The target is a lactococcin 972 family bacteriocin from Bifidobacterium callitrichos, and the sequence shown may be only one domain of it.

Target: MKHNLRKTICGAFLAVGVTVGGAMLPSAAMAVATVYDPYGRGEYTLEYAKANPGFKAQHQRKGYDDLGFGVWRYGRWEANGVRSWADVTGLHSANTFTAAFGRVS

Starting binder, the first reference: MSPEEKRQKYLEKVAKASPEERERLIKAYVESLKQILPDEGEEEYREAEIMMLKNFIAHVNELIGEKGEKHPDVLRDIRDAARERLRELEQ

In silico complex, binder last:
């Protein structure tokens, strides 16, 4: 899979987080939503990405800078057992996230 | 103020500026896009900046294509500056 962030953007974090119990609490649900890679390479949330054994992951998170432009931040690539996290310090409304996965050969 | 409102305020400022000030503002902004982290080797930092610039250019292309965009010419200048930086990194 190519690492085009438009193609890998998981914009469903608002929708995915809304199905909690009988209460619709979007902000709390957004904070804890976990997206599982459909190919089983790992998982990611708003806060981090984590690879399964045999893979590495890179967390990717988008916010808006002080001029209102969308800016992506990228965590370090991390193998299984270490969380990758994108540092969004200085960005606003950094609620869009995804991850990239690769093999550790 | 929403990201869209902030952006339009900036674009209007740039659109009203002299040619010299417009170039200065755009270059300063594109330079400011550098990712402060990750703390990685020179090659990994360069690769991260390339990825960031490609995604930023795509973001700006989406903005240029939005109905009712009032400053597509300024956005094109921003994109051109980002493309110039990208070419420097890719050699």
């Amino acid at each position: 899979m190519k690492h085009n962030l438009r193609k890998t953007i998981c914009g469903a974090f608002l929708a995915v987080g809304v199905t909690v119990g009988g209460a619709m609490l979007p902000s709390a649900a957004m904070a804890v939503a976990t997206v599982y890679d459909p190919y089983g390479r790992g998982e990611y949330t708003l806060e981090y990405a984590k690879a399964n054994p045999g893979f590495k992951a890179q967390h990717q998170r988008k916010g808006y800078d002080d001029l209102g432009f969308g800016v992506w931040r990228y965590g370090r690539w991390e193998a299984n057992g270490v969380r990758s996290w994108a540092d969004v310090t200085g960005l606003h409304s950094a609620n869009t996230f995804t991850a990239a996965f690769g093999r550790v050969s | 103020m929403s990201p869209e409102e902030k952006r339009q305020k900036y674009l209007e400022k740039v659109a009203k500026a002299s040619p010299e000030e417009r170039e200065r503002l755009i270059k300063a902004y594109v330079e400011s896009l550098k990712q402060i982290l990750p703390d990685e080797g020179e090659e990994e930092y360069r690769e991260a900046e390339i990825m960031m610039l490609k995604n930023f250019i795509a973001h700006v292309n989406e903005l240029i294509g939005e109905k009712g965009e009032k400053h597509p010419d300024v956005l094109r200048d921003i994109r051109d500056a980002a493309r110039e930086r990208l070419r420097e990194l890719e050699q």

Every structure and every verdict on binding below comes from computed models, and nothing here was measured in a laboratory.

## Valine in place of Leu63

Computationally, the binder carrying valine in place of Leu63 binds unfavorably compared with the reference. Leu63 sits on the binder's helix 3, where it packs against the target's Phe69. Valine, a shorter side chain, no longer reaches that ring with any consistency. The pose also shifts, and the binder's Gln35 loses its packing on the target's Arg73. The likely reason is lost hydrophobic contact with Phe69. Leucine stays.

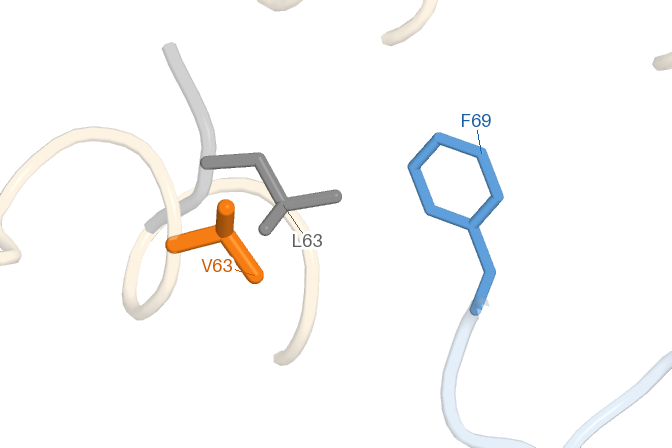
Close-up of valine in place of Leu63, with the old side chain in gray, the new one in orange and the target's Phe69 in blue. In every panel, a dashed line is a polar contact in that particular model; a bond that most other predictions lack is treated as absent in the text.

## Phenylalanine in place of Asn55

The variant with phenylalanine in place of Asn55 is predicted to associate less readily than the reference. Asn55, also on helix 3, packs on the target's Trp72 and hydrogen-bonds to its Tyr74. Phenylalanine touches more of the target, packing on Thr8, Trp72 and Tyr74, but it cannot make the side-chain hydrogen bond, and the pose moves. Perhaps the added bulk is poorly accommodated here; more contact, at least, does not mean a better prediction. The reference is unchanged.

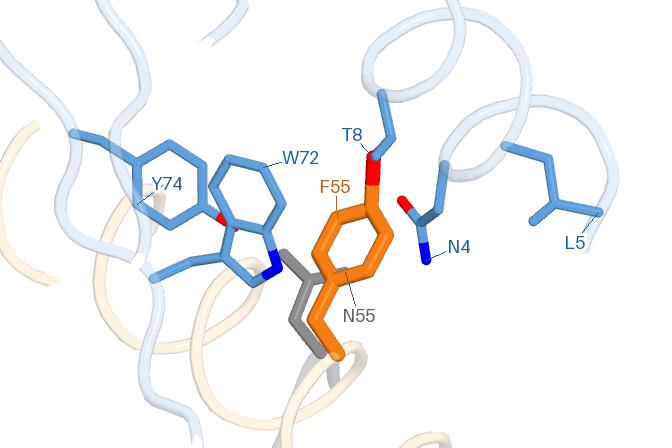
Close-up of phenylalanine in place of Asn55, with the target's Trp72, Tyr74 and Thr8 among the residues drawn.

## Glutamate in place of Asn55, arginine in place of His59

The thing to know about this pair, glutamate in place of Asn55 and arginine in place of His59, is that it is predicted to weaken the interaction with the target severely. In the reference, His59 packs on the target's Phe69 and Gly70, and its side chain hydrogen-bonds to the backbone of Gly70. In the variant, Glu55 only grazes Trp72 and Tyr74, and Arg59 only grazes Gly70. The pose shifts, so Gln35 leaves Arg73 and Met51 leaves Tyr74, while the backbone of Ile36 gains a hydrogen bond to Arg73. Two charged side chains probably replace specific contacts with looser ones, but this variant cannot say which edit does the harm. Neither is kept.

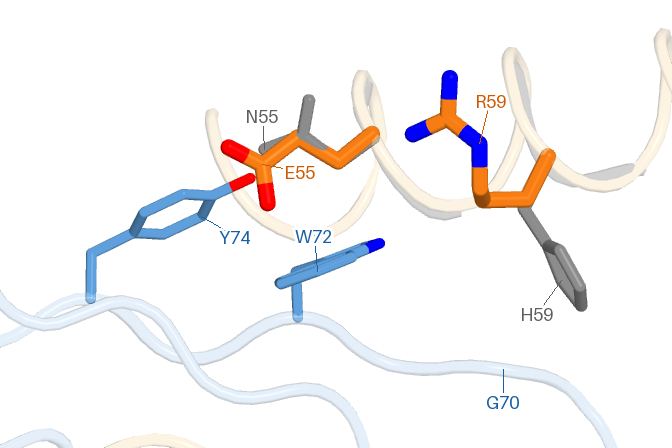
Close-up of glutamate in place of Asn55 and arginine in place of His59, with the old binder laid onto the new pose and the target's Gly70, Trp72 and Tyr74 drawn.

## Methionine in place of Ile78

With methionine in place of Ile78, predicted binding to the target is weaker than for the reference. Ile78 lies on helix 4, at the margin of the target's Phe69. The longer methionine does pack on that ring, yet the pose shifts, and Leu75, one turn earlier on the same helix, loses its own packing there. Gln35 also comes away from Arg73. The gain seems to be paid for by its neighbors. Isoleucine remains.

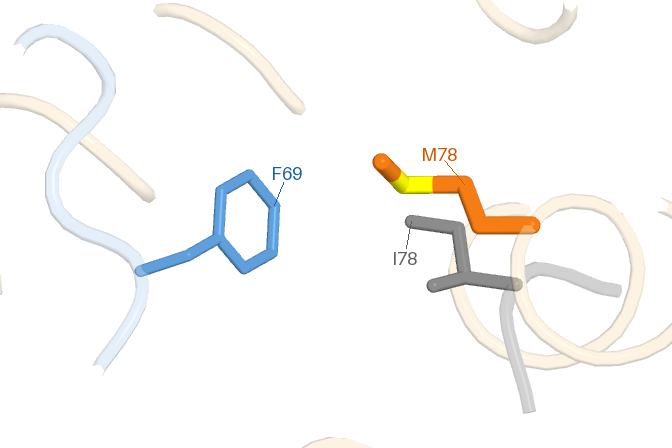
Close-up of methionine in place of Ile78, with the target's Phe69 drawn.

## Serine in place of His59

Computationally, the binder carrying serine in place of His59 binds far less favorably than the reference. The histidine's packing on Phe69 and Gly70 disappears, as does its hydrogen bond to the Gly70 backbone, and serine puts nothing lasting in their place. The pose shifts and Gln35 again loses Arg73. Serine is polar but small, so it probably cannot span the gap that histidine fills. Histidine is retained.

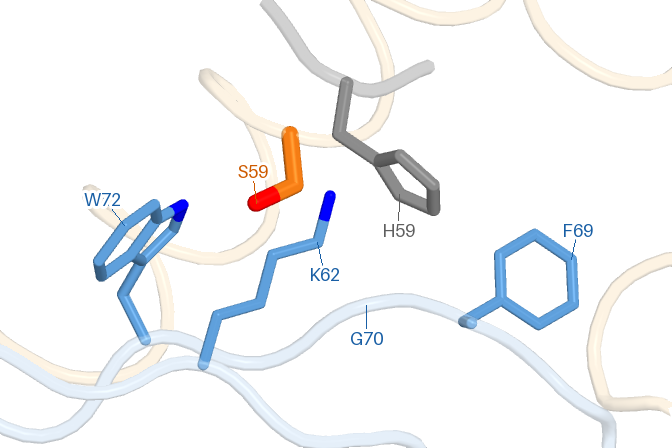
Close-up of serine in place of His59, with the target's Phe69 and Gly70 among the residues drawn.

## Aspartate in place of Leu63

The variant with aspartate in place of Leu63 is predicted to associate much less readily than the reference. Here the model no longer settles on a binding pose that can be trusted, so there are no new contacts to read. A plausible reason is that a negative charge now sits where a greasy side chain had packed against the target's Phe69. The reference holds.

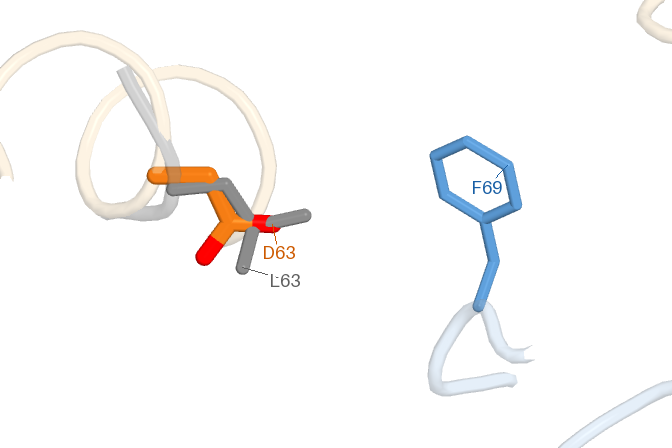
Close-up of aspartate in place of Leu63, with the variant laid onto the earlier design's pose and the target's Phe69 drawn.

## Asparagine in place of Leu33

The thing to know about asparagine in place of Leu33 is that it is predicted to strengthen the interaction with the target. Leu33, on helix 2, makes only slight contact with the target's Asp65 and Val71, and asparagine makes none that lasts. The gains are elsewhere: as the pose shifts, Ile36 packs on Arg73 and the side chain of Glu44 hydrogen-bonds to the backbone of Trp77. Those contacts may account for the improvement, though why this edit brings them is not evident. Asn33 is carried forward in the new reference.

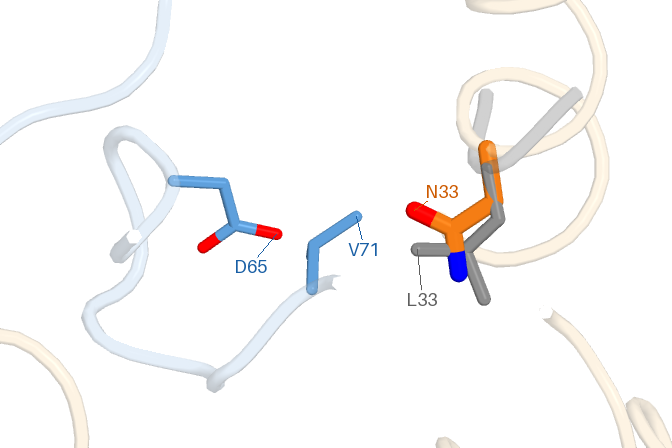
Close-up of asparagine in place of Leu33, with the target's Asp65 and Val71 drawn.

## Glycine in place of Ile36

With glycine in place of Ile36, predicted binding to the target is weaker than for the reference. Ile36, near the end of helix 2, packs on the target's Arg73. Glycine has no side chain to do so and merely brushes Arg73 and Tyr74. Nearby, Glu40 picks up a hydrogen bond to the Trp77 backbone as Glu44 gives its own up, and Ala48 loses its packing on Tyr74. Lost side-chain contact is the simplest explanation. Ile36 stays for now.

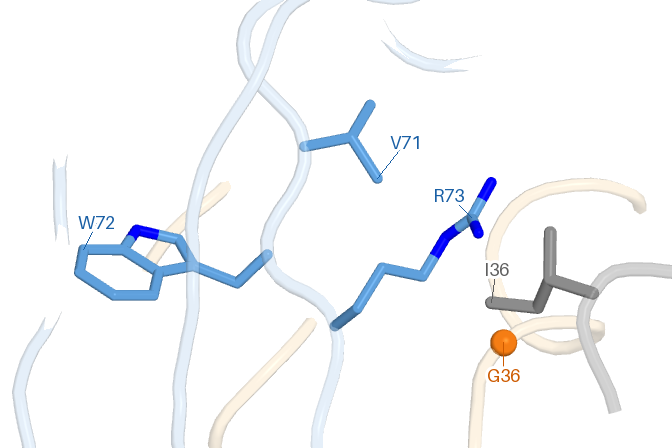
Close-up of glycine in place of Ile36, with the target's Arg73, Trp72 and Val71 drawn.

## Glycine in place of Ile36, glutamine in place of Glu40

Computationally, the binder carrying glycine in place of Ile36 and glutamine in place of Glu40 binds favorably compared with the reference. Glu40 lies in the loop after helix 2 and has no lasting contact in the reference. Gln40 packs on the target's Arg76 and Trp77, and its side chain hydrogen-bonds to the Trp77 backbone. Pro38 now packs on Tyr74, Gly75 and Arg76, while Glu44 loses its bond to Trp77. The previous variant had the same glycine without the glutamine, so glutamine is what turns the prediction around in that setting; its effect beside Ile36 is untested. Both edits are carried forward.

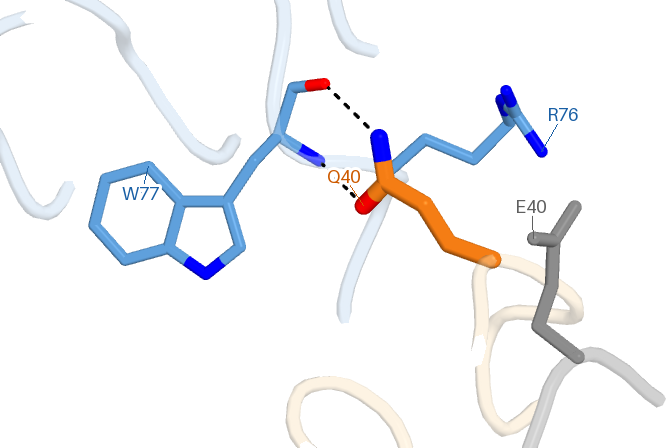
Close-up of glutamine in place of Glu40, with the old binder laid onto the new pose and the target's Arg76 and Trp77 drawn.

## Isoleucine in place of Pro3

The variant with isoleucine in place of Pro3 is predicted to associate about as readily as the reference. Pro3, on helix 1, packs on the target's Tyr64 and Gly68, and isoleucine does the same. Ile78 also gains contact with Phe69, with no visible benefit. One hydrophobic side chain appears to substitute for another here. Proline is kept.

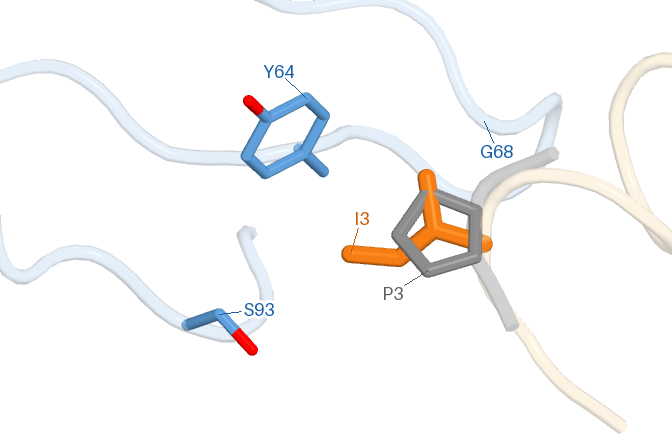
Close-up of isoleucine in place of Pro3, with the target's Tyr64 and Gly68 among the residues drawn.

## Isoleucine in place of Tyr45

The thing to know about isoleucine in place of Tyr45 is that it is predicted to strengthen the interaction with the target. Yet position 45, on helix 3, touches nothing on the target before or after. The one recorded gain is nearby, where Glu47 forms a hydrogen bond to the target's Trp77. That may contribute, but the contacts do not explain how the edit produces it. Ile45 joins the reference.

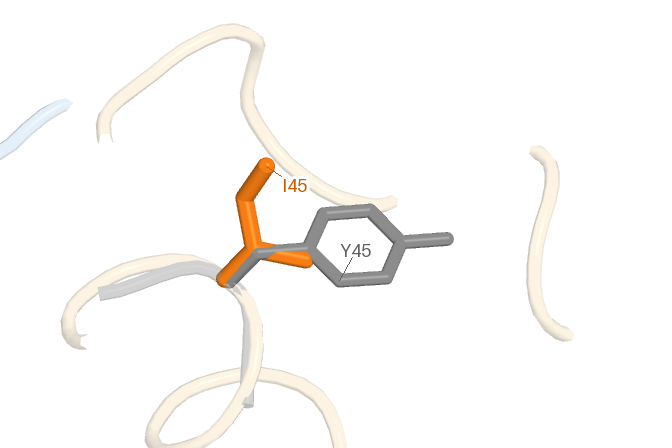
Close-up of isoleucine in place of Tyr45, where no target residue is close enough to be drawn.

## Leucine in place of Phe56

With leucine in place of Phe56, predicted binding to the target is weaker than for the reference. Phe56, on helix 3, packs on the target's Phe69, ring near ring. Leucine is still hydrophobic but smaller and not aromatic, and it hardly meets Phe69. Tyr29 also stops packing on Asp65, and Met52 on Tyr74. The loss of a large aromatic surface is the likely cause. Phenylalanine stays.

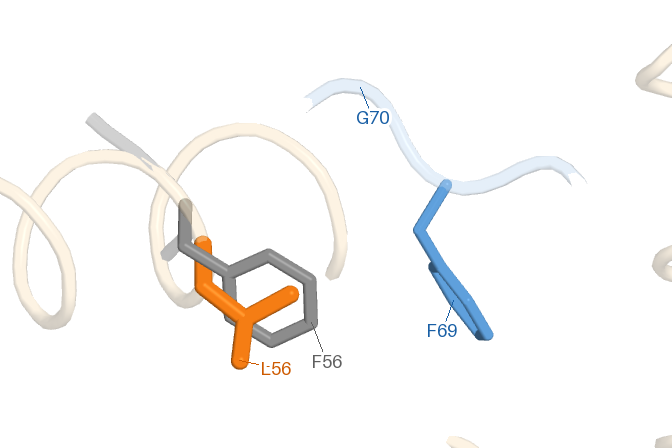
Close-up of leucine in place of Phe56, with the target's Phe69 and Gly70 drawn.

## Methionine in place of Asn55

Computationally, the binder carrying methionine in place of Asn55 binds comparably to the reference. Methionine keeps the packing on the target's Trp72 but gives up the hydrogen bond to Tyr74. Its flexible hydrophobic chain may make up for the lost polar contact. The reference keeps asparagine.

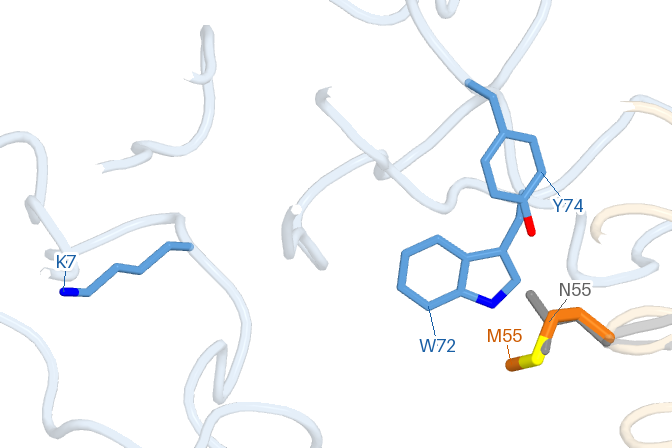
Close-up of methionine in place of Asn55, with the target's Trp72 and Tyr74 among the residues drawn.

## Aspartate in place of Glu43

The variant with aspartate in place of Glu43 is predicted to associate about as readily as the reference. This residue, at the start of helix 3, has no lasting contact with the target in either form. The edit preserves the negative charge and only shortens the side chain, which fits the small effect. Glutamate stays.

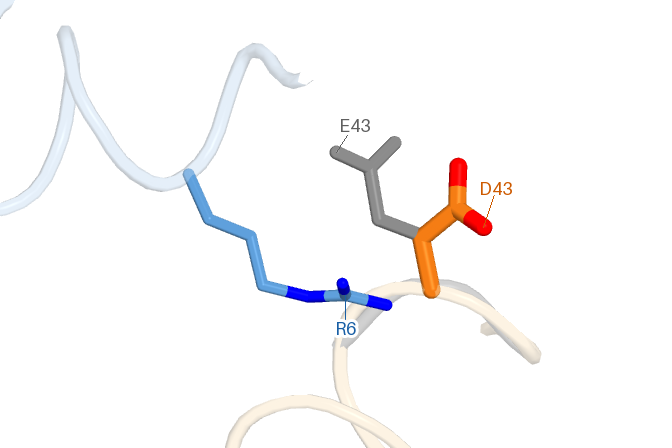
Close-up of aspartate in place of Glu43, with the old binder laid onto the new pose and the target's Arg6 drawn.

## Histidine in place of Gln40

The thing to know about histidine in place of Gln40 is that it is predicted to weaken the interaction with the target severely. Histidine still packs on Arg76 but loses both the packing on Trp77 and the hydrogen bond to its backbone. Around it, Pro38 leaves Gly75, the backbone of Asp39 loses its hydrogen bond to Arg76, and Glu47 loses its bond to Trp77. Glu44 gains contacts with Arg76 and the Trp77 backbone, apparently without making up the difference. Histidine's different shape probably disrupts the loop's fit. Glutamine remains.

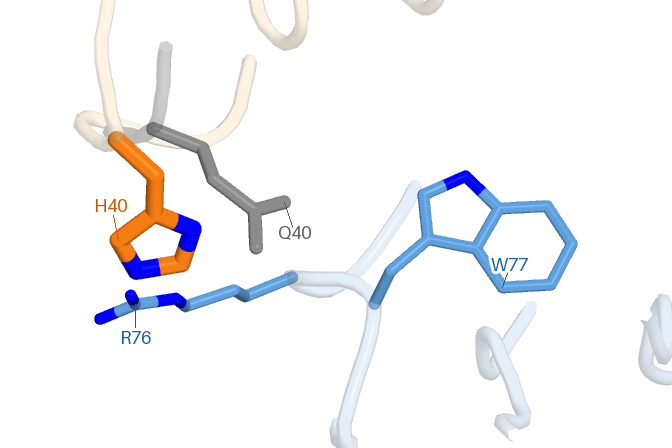
Close-up of histidine in place of Gln40, with the target's Arg76 and Trp77 drawn.

## Leucine in place of Met51

With leucine in place of Met51, predicted binding to the target is about the same as for the reference. Met51, on helix 3, packs on the target's Tyr74, and leucine does too. Both are hydrophobic and similar in size, which probably explains the match. Methionine is kept.

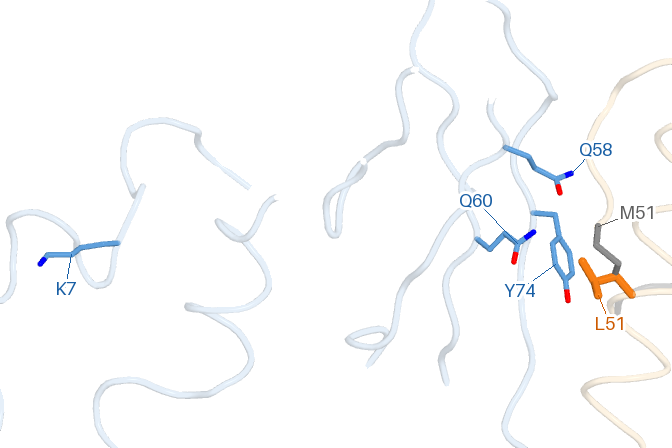
Close-up of leucine in place of Met51, with the target's Tyr74, Gln58 and Gln60 among the residues drawn.

## What this target wants from a binder

The best design overall is the last reference, which carries Asn33, Gly36, Gln40 and Ile45. It is predicted to bind far better than the starting binder.

Final binder: MSPEEKRQKYLEKVAKASPEERERLIKAYVESNKQGLPDQGEEEIREAEIMMLKNFIAHVNELIGEKGEKHPDVLRDIRDAARERLRELEQ

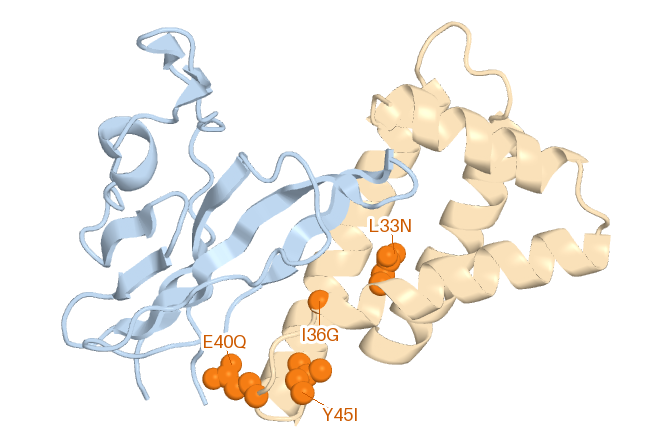
The whole final complex, with the target in pale blue, the binder in pale orange and the side chains that differ from the start as orange spheres.

The predictions favor a binder that surrounds the target's Phe69 with well-fitted hydrophobic side chains. Position 63 wants leucine: valine is too short, and aspartate is worse still. Position 56 wants phenylalanine rather than leucine. Beside them, His59 both packs and hydrogen-bonds, and serine is a poor stand-in; arginine fared badly too, but only alongside a second edit.

Next to Trp72 and Tyr74, position 55 accepts asparagine or methionine but not phenylalanine, while glutamate's own effect is unresolved. Position 51 takes methionine or leucine, and position 3 proline or isoleucine.

At Arg76 and Trp77, the loop wants glutamine at position 40, not histidine. Gly36 is favored only together with that glutamine; beside Glu40 it is a step down.

Avoid reaching for extra contact at any price, as phenylalanine at 55 and methionine at 78 show. Asn33 and Ile45 help in the models without lasting target contacts of their own, so their reasons remain open. Arg7, Tyr10, Tyr29 and Leu75 also line the predicted interface, but none was varied, so how much each matters is unknown.